Swapping residues in an antibody Fv against an ArnR1-like winged helix-turn-helix domain

The target comes from an ArnR1-like protein of a Candidatus Bathyarchaeota archaeon: MVDGLAGKRRGRIEIMMDILDRASKGMNKTDIGYGANLNLNMVNGYLPLLMKRGLIVRVDGETGDIFRITQKGRKVLKNYREIEKIT

The starting Fv, heavy and light: VH: EVQLVESGPALVKPTQTLTLTCSFSGFSLSTTHAIVSWIRQPPGKALEWLALIDTDGDSDYITYSSSLKTRLTISKDTSKSQVVLTMTNMDPVDTATYYCARVEVTGTTLRRIFDLWGRGTLVTVSS VL: QPVLTQPPSASGTPGQRVTISCSGSSSNIGSYYASWYQQVPGTAPKLLIYGNNKRPSGVPDRFSGSKSATSASLAISGLQSEDEADYYCAAPAGRYSLGAVFGGGTKLTVL

Computed backbone of the complex, before any changes:
């Protein structure tokens, strides 16, 4: 099956990197949505995936969880930005 | 069984630089990462948090106590499974037991608590 | 001056219930989970309570924690002689910080 509409929106990888960037100093789910221009359903889909890959951790919070990029996530984000510069 | 063991000099003269090492046993930092803090306790006094390092990856995430940050340097040696703290310009008021402690991470969740502590090492600063 | 304020001492007799208070502010206890550490003299601190009121494995259920507004409380029921120790409350140093602030500690004497 071919997605003939590829490129009309941000790619999946770009969205994931935008989330990692917003989570650099820690950020709650709502502000990640605003910062990465994502609705709640999209944020709820991407955060578990990023956590499973070890790129984000959930910091257990009383009034709401904080999502924080891991050192592995920082390396991935850095490598993505370097590749983006030369392409 | 995972253990943390602090090592360093028992006696330091004023103005000297203190170097402390936190050694892990029971796992290797080359294959497993940890988030490690240094915490000190002057004799008969309260605990004071000093510094933190995340040992994962090529880039270090490092945070220092704001009141002591100009005197502190924290680093890692993953090949030796060690975290190293350096504190410059030691003074008698810096006499304390120095602990290394692990920040708790279970699966994909980080809790801002210290779930594993070393036994501590007493550092006396005296002429 | 510690950021979190605890009474410097507390005492009780075996079998009694003792509470230890930890007074903070909206910058710590009022905004983030409180935790408690037990330090038996001559030993390293040990995590006793996390998440305001949760016990790690191996901590007896006679230890309990609670929080109201900007204050946390540690309660020890059925006090035993081995509970004689120093007790410290703690909280994150800030919203996104992995650092901690500690209370001044409470020396508990079992009479």
């Amino acid at each position: 099956m071919v997605d003939g509409l590829a490129g009309k929106r941000r790619g999946r990888i770009e969205i994931m990197m935008d989330i990692l960037d917003r989570a650099s100093k820690g950020m709650n789910k709502t502000d990640i949505g605003y910062g990465a221009n994502l609705n709640l359903n999209m944020v709820n889909g991407y955060l578990p995936l990023l956590m499973k890959r070890g790129l984000i951790v959930r910091v257990d919070g009383e009034t709401g969880d904080i999502f924080r990029i891991t050192q592995k996530g920082r390396k991935v984000l850095k490598n993505y930005r370097e590749i983006e510069k030369i392409t | 069984e995972v253990q943390l063991v602090e090592s360093g000099p028992a006696l330091v003269k004023p103005t000297q630089t203190l170097t402390l090492t936190c050694s892990f046993s029971g796992f290797s930092l080359s294959t497993t990462h940890a988030i490690v803090s240094w915490i000190r306790q002057p004799p008969g006094k309260a605990l004071e948090w000093l510094a933190l390092i995340d040992t994962d990856g090529d880039s270090d995430y490092i945070t220092y106590s704001s009141s002591l940050k100009t005197r502190l340097t924290i680093s890692k040696d993953t090949s030796k499974s060690q975290v190293v703290l350096t504190m410059t310009n030691m003074d008698p008021v810096d006499t304390a037991t120095y602990y290394c402690a692990r920040v708790e991470v279970t699966g994909t969740t980080l809790r801002r608590i210290f779930d594993l502590w070393g036994r501590g090492t007493l550092v006396t600063v005296s002429s | 001056q510690p950021v979190l304020t605890q009474p410097p001492s507390a005492s009780g007799t075996p079998g009694q219930r003792v509470t230890i208070s930890c007074s903070g502010s909206s910058s710590n206890i009022g905004s983030y989970y409180a935790s408690w550490y037990q330090q038996v003299p001559g030993t390293a601190p040990k995590l006793l309570i996390y998440g305001n009121n949760k016990r790690p494995s191996g901590v007896p259920d006679r230890f309990s924690g609670s929080k109201s507004a900007t204050s946390a409380s540690l309660a020890i029921s059925g006090l035993q002689s081995e509970d004689e120790a120093d007790y410290y409350c703690a909280a994150p140093a800030g919203r996104y910080s992995l650092g901690a602030v500690f209370g001044g500690g409470t020396k508990l004497t079992v009479l």

At the start, heavy CDR-H3 lies along target R58 to D60, pairing backbone to backbone. Heavy CDR-H2 reaches target R68 and Q71, while the light chain covers the G26–M27 and D60–E62 loops and also touches I66 and R68. Antibody residues are labelled heavy or light and numbered sequentially along each chain; unlabelled residues are the target's. Every structure and outcome here is computed, not measured.

Round 1. Heavy T109W replaces a CDR-H3 threonine that hydrogen-bonds to R58 and rests against D60. The variant is predicted to bind worse than the starting design, which remains the current lead. Tryptophan touches both residues but loses the hydrogen bond, and heavy Y61 slips off R68. Extra bulk seems a poor trade for a well-placed hydroxyl.

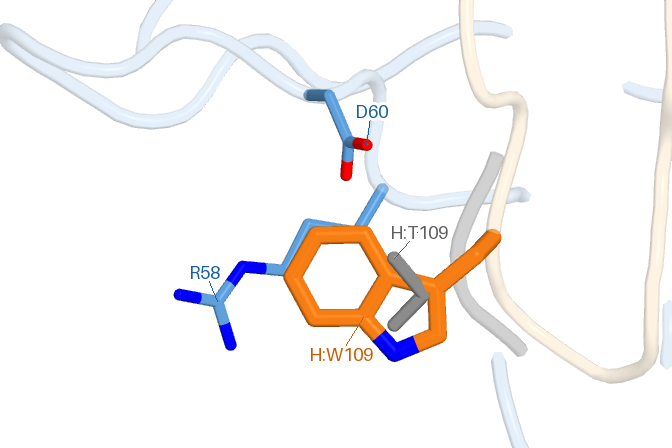
Heavy T109W beside target R58 and D60, with the old side chain gray, the new one orange and target residues blue. Each close-up shows one of several predicted models, with close polar atoms joined by dashes; the text follows the consensus of the predictions, so the two can differ.

Round 2. Heavy D56R reverses the charge of a CDR-H2 residue that sits against Q71. The modelled interaction gets much weaker, and the swap is dropped. Arginine only grazes T70 and Q71. The nearby target helix is rich in lysine and arginine, so another positive charge is probably unwelcome.

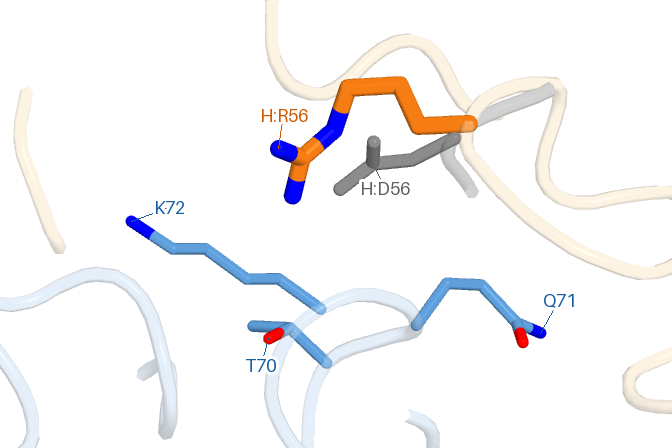
Heavy D56R with target T70, Q71 and K72.

Round 3. Heavy D54Y puts an aromatic ring in place of the other CDR-H2 aspartate touching Q71. By the model, this Fv is far less likely to bind, so the lead stands. No reliable pose emerges, leaving no contacts to interpret. Crowding, loss of the negative charge, or both could be responsible.

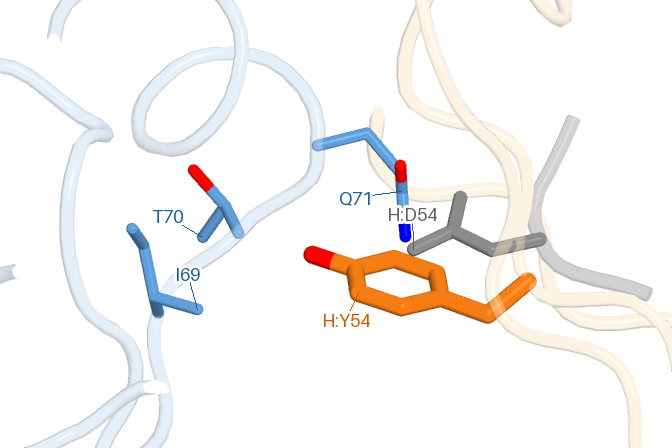
Heavy D54Y laid onto the earlier design's pose, with target I69, T70 and Q71.

Round 4. Heavy Y61D exchanges a CDR-H2 tyrosine lying against R68 for a small acid. This design is predicted to bind better and becomes the current lead. The aspartate forms salt bridges with both R68 and R74. Pairing charges apparently suits this basic patch better than resting a ring on one arginine.

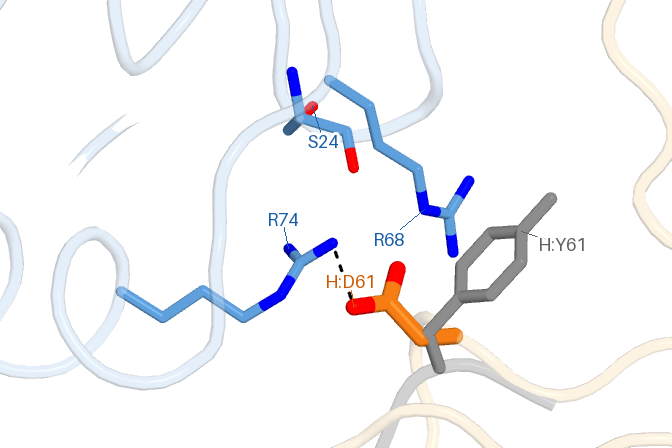
Heavy Y61D near target S24, R68 and R74, with the old binder laid onto the new pose.

Round 5. Heavy R111H changes the CDR-H3 arginine that lies against D60 and forms a salt bridge with it. Predicted binding is much worse than for the lead, and arginine stays. The model cannot place the variant with confidence. Histidine is shorter and mostly uncharged at neutral pH, so it probably cannot serve as a partner for D60 in the same way.

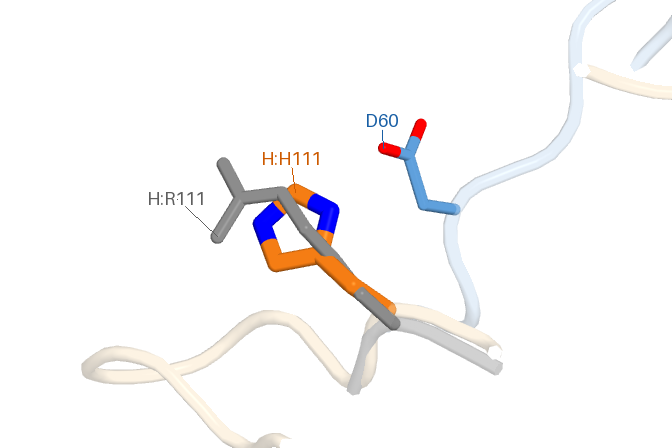
Heavy R111H with target D60.

Round 6. Light Y96F removes the hydroxyl from a CDR-L3 tyrosine nestled against G26, M27 and I66. The modelled interaction weakens sharply, and the swap is discarded. Phenylalanine touches the same three residues, so the contacts do not explain the drop. The hydroxyl may have a polar role at the edge of this patch.

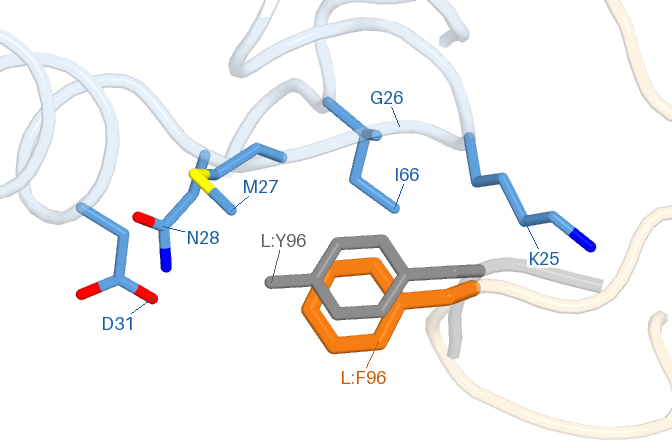
Light Y96F among target K25, G26, M27, N28, D31 and I66.

Round 7. Heavy L110I reshapes the CDR-H3 residue whose side chain covers V57 and V59 and whose backbone hydrogen-bonds to the backbones of R58 and D60. The result is far less likely to bind, by the model, and leucine is kept. All those contacts survive; light Y96 even adds a hydrogen bond to D31, and light L98 reaches V59. Nothing there accounts for the loss, though branching closer to the backbone might spoil a tight fit.

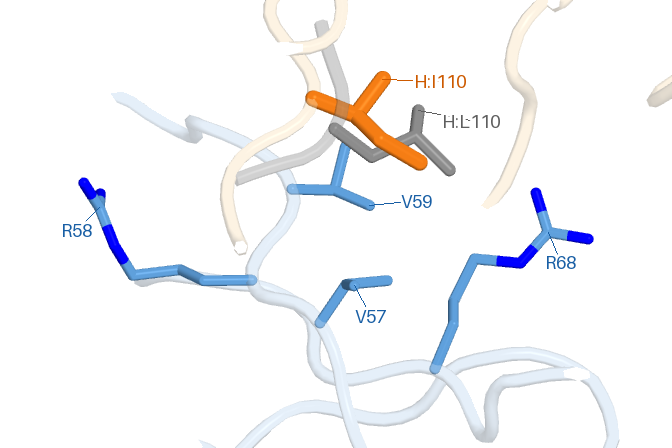
Heavy L110I with target V57, R58, V59 and R68.

Round 8. Light L98E offers an acid to R68 where a CDR-L3 leucine leans on it. The Fv is predicted to bind much worse, leaving the lead unchanged. There is no dependable pose to inspect. Leucine may be shielding the arginine's hydrocarbon stem, a job glutamate would do badly, and the lead already supplies R68 with an acid in heavy D61.

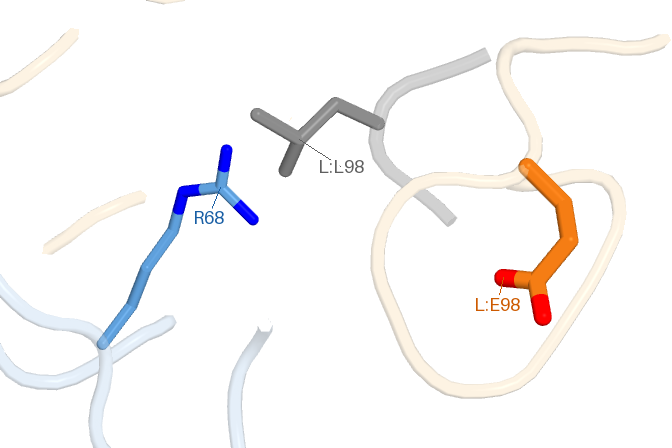
Light L98E laid onto the earlier design's pose, with target R68.

Round 9. Heavy T109S trims a methyl group from the threonine that hydrogen-bonds to R58. The modelled interaction becomes far weaker, so threonine stays. Serine touches G61 and misses the R58 bond, while light Y33 loses G61 and heavy S59 picks up Q71. Both replacements tried here give up the same bond, which suggests that threonine's branch holds its hydroxyl in position.

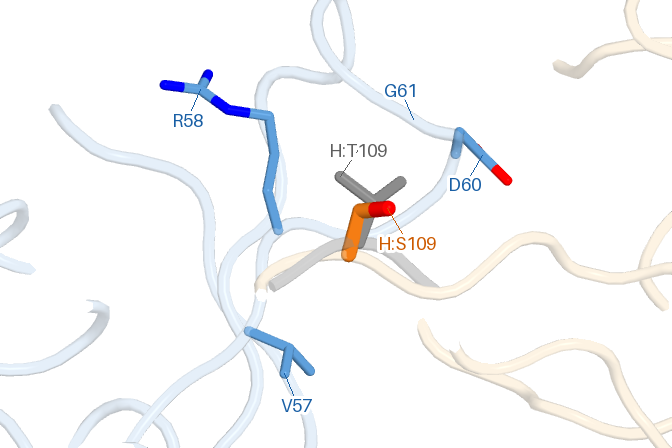
Heavy T109S with target V57, R58, D60 and G61.

Round 10. Heavy D56L makes the CDR-H2 position next to Q71 hydrophobic. The model finds this design more likely to bind, and it takes over as the current lead, keeping heavy Y61D. Leucine settles against I69, T70 and R74. Nearby, heavy T55 gains a hydrogen bond to Q71 involving the backbone, and heavy D58 meets K78. The likely explanation is that leucine fills a nonpolar nook that neither aspartate nor arginine uses, seating the loop against the helix.

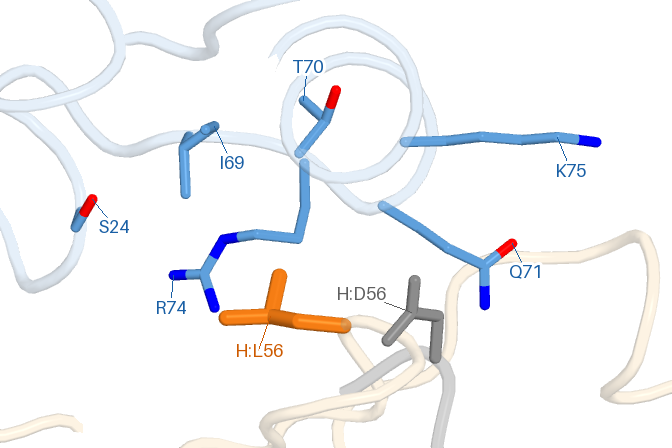
Heavy D56L with target S24, I69, T70, Q71, R74 and K75.

Round 11. Heavy S59Q lengthens a CDR-H2 residue that has a backbone-mediated hydrogen bond with R74. Predicted binding is about the same, and the swap is not carried forward. Glutamine also hydrogen-bonds to R74, but heavy D58 loses the salt bridge it makes with K78 in the lead. The changes may offset each other, or both may be minor.

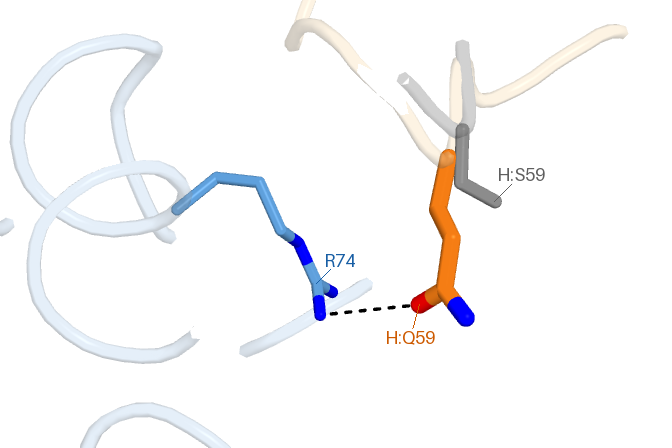
Heavy S59Q with target R74.

Round 12. Heavy S30Y installs a large ring in CDR-H1, where serine just brushes Q71. The modelled interaction is essentially unchanged, and the lead keeps its serine. Tyrosine makes no more than the same glancing contact, so this position is probably too peripheral for size to count.

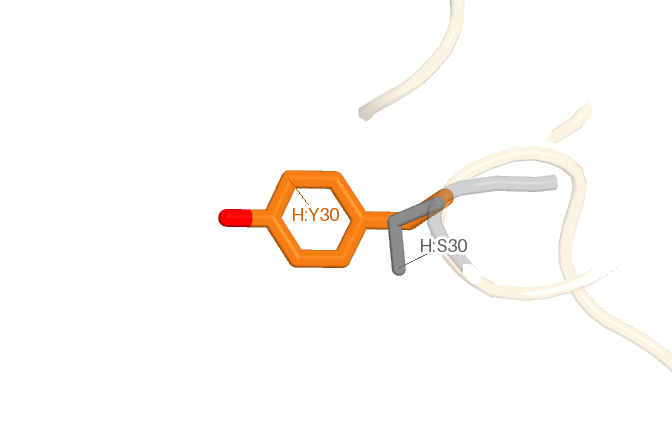
Heavy S30Y, with no target residue close enough to be drawn.

Round 13. Heavy D54F replaces an aspartate that, in the current lead, forms a salt bridge with R68. The variant is predicted to bind far worse and is set aside. The pose shifts, putting phenylalanine on V57 and heavy L56 on target G54. CDR-H3 picks up contacts, but heavy H33 leaves T70 and Q71, and heavy T55 loses its bond to Q71. Together with round 3, this suggests that the position favors a small acid over a ring.

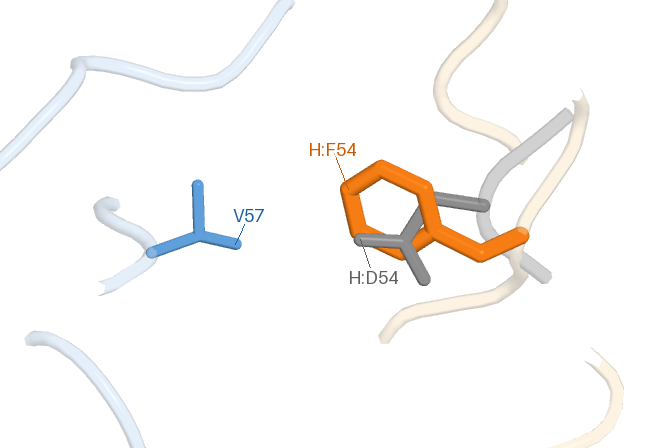
Heavy D54F with target V57, the old binder laid onto the new pose.

Round 14. Heavy D58G removes the CDR-H2 side chain that lies against K78 and pairs with its charge. By the model, binding is much less likely, so aspartate is retained. Glycine makes no lasting contact, and heavy L56 loses I69, although heavy D61 regains an R74 salt bridge that the lead no longer has. Round 11 lost the K78 salt bridge at no evident cost, so lost packing or a floppier loop probably contributes here.

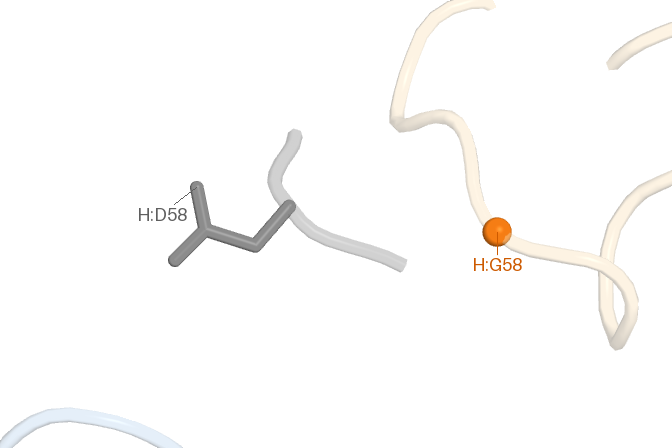
Heavy D58G, with the old binder laid onto the new pose and no target residue close enough to be drawn.

Round 15. Heavy L56V shortens the side chain that contacts I69, T70 and R74. The modelled interaction is much weaker, and leucine stays. Valine touches Q71 and R74 but misses I69 and T70. Heavy D58 comes off K78 and heavy L110 off V57, while heavy D61 again bridges to R74. Being hydrophobic is apparently not enough; the position seems to need leucine's reach.

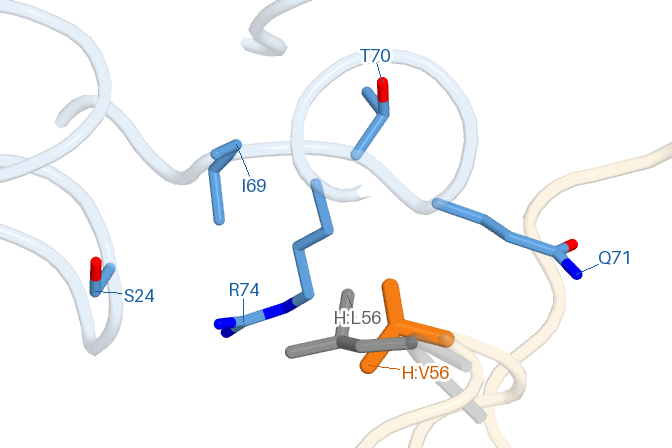
Heavy L56V with target S24, I69, T70, Q71 and R74.

The best design overall is the lead from round 10, carrying heavy Y61D and heavy D56L. It has a confidently modelled interface and is predicted to bind far better than the start: VH: EVQLVESGPALVKPTQTLTLTCSFSGFSLSTTHAIVSWIRQPPGKALEWLALIDTLGDSDDITYSSSLKTRLTISKDTSKSQVVLTMTNMDPVDTATYYCARVEVTGTTLRRIFDLWGRGTLVTVSS VL: QPVLTQPPSASGTPGQRVTISCSGSSSNIGSYYASWYQQVPGTAPKLLIYGNNKRPSGVPDRFSGSKSATSASLAISGLQSEDEADYYCAAPAGRYSLGAVFGGGTKLTVL

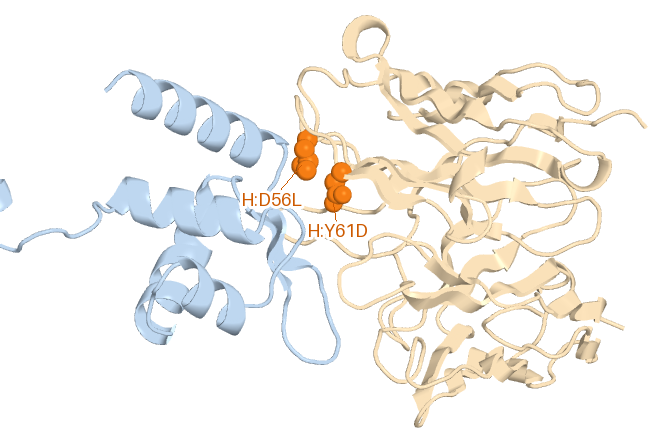
The final complex, with the target pale blue, the Fv pale orange and the side chains that differ from the start as orange spheres.

So what does this target want? Along R58 to D60, the predictions favor backbone pairing with CDR-H3, with heavy T109 hydrogen-bonding to R58, heavy L110 covering V57 and V59, and heavy R111 pairing with D60. Around R68 and the Q71–K78 helix, they favor aspartates at heavy 54 and 61 for R68 and at heavy 58 for K78, plus a leucine at heavy 56 reaching I69 and T70. On the light chain, they favor tyrosine at 96 over G26, M27 and I66, and leucine at 98 against R68. Light Y33, N52 and K67 hold the loop around E62 but are untested.

The predictions argue against rings at heavy 54 or 109, charge or a shorter side chain at heavy 56, glycine at heavy 58, and adding an acid just because an arginine is near. Even conservative swaps at heavy 109, heavy 110 and light 96 are predicted to be costly, whereas heavy 30 and 59 tolerate the swaps tried without gaining from them.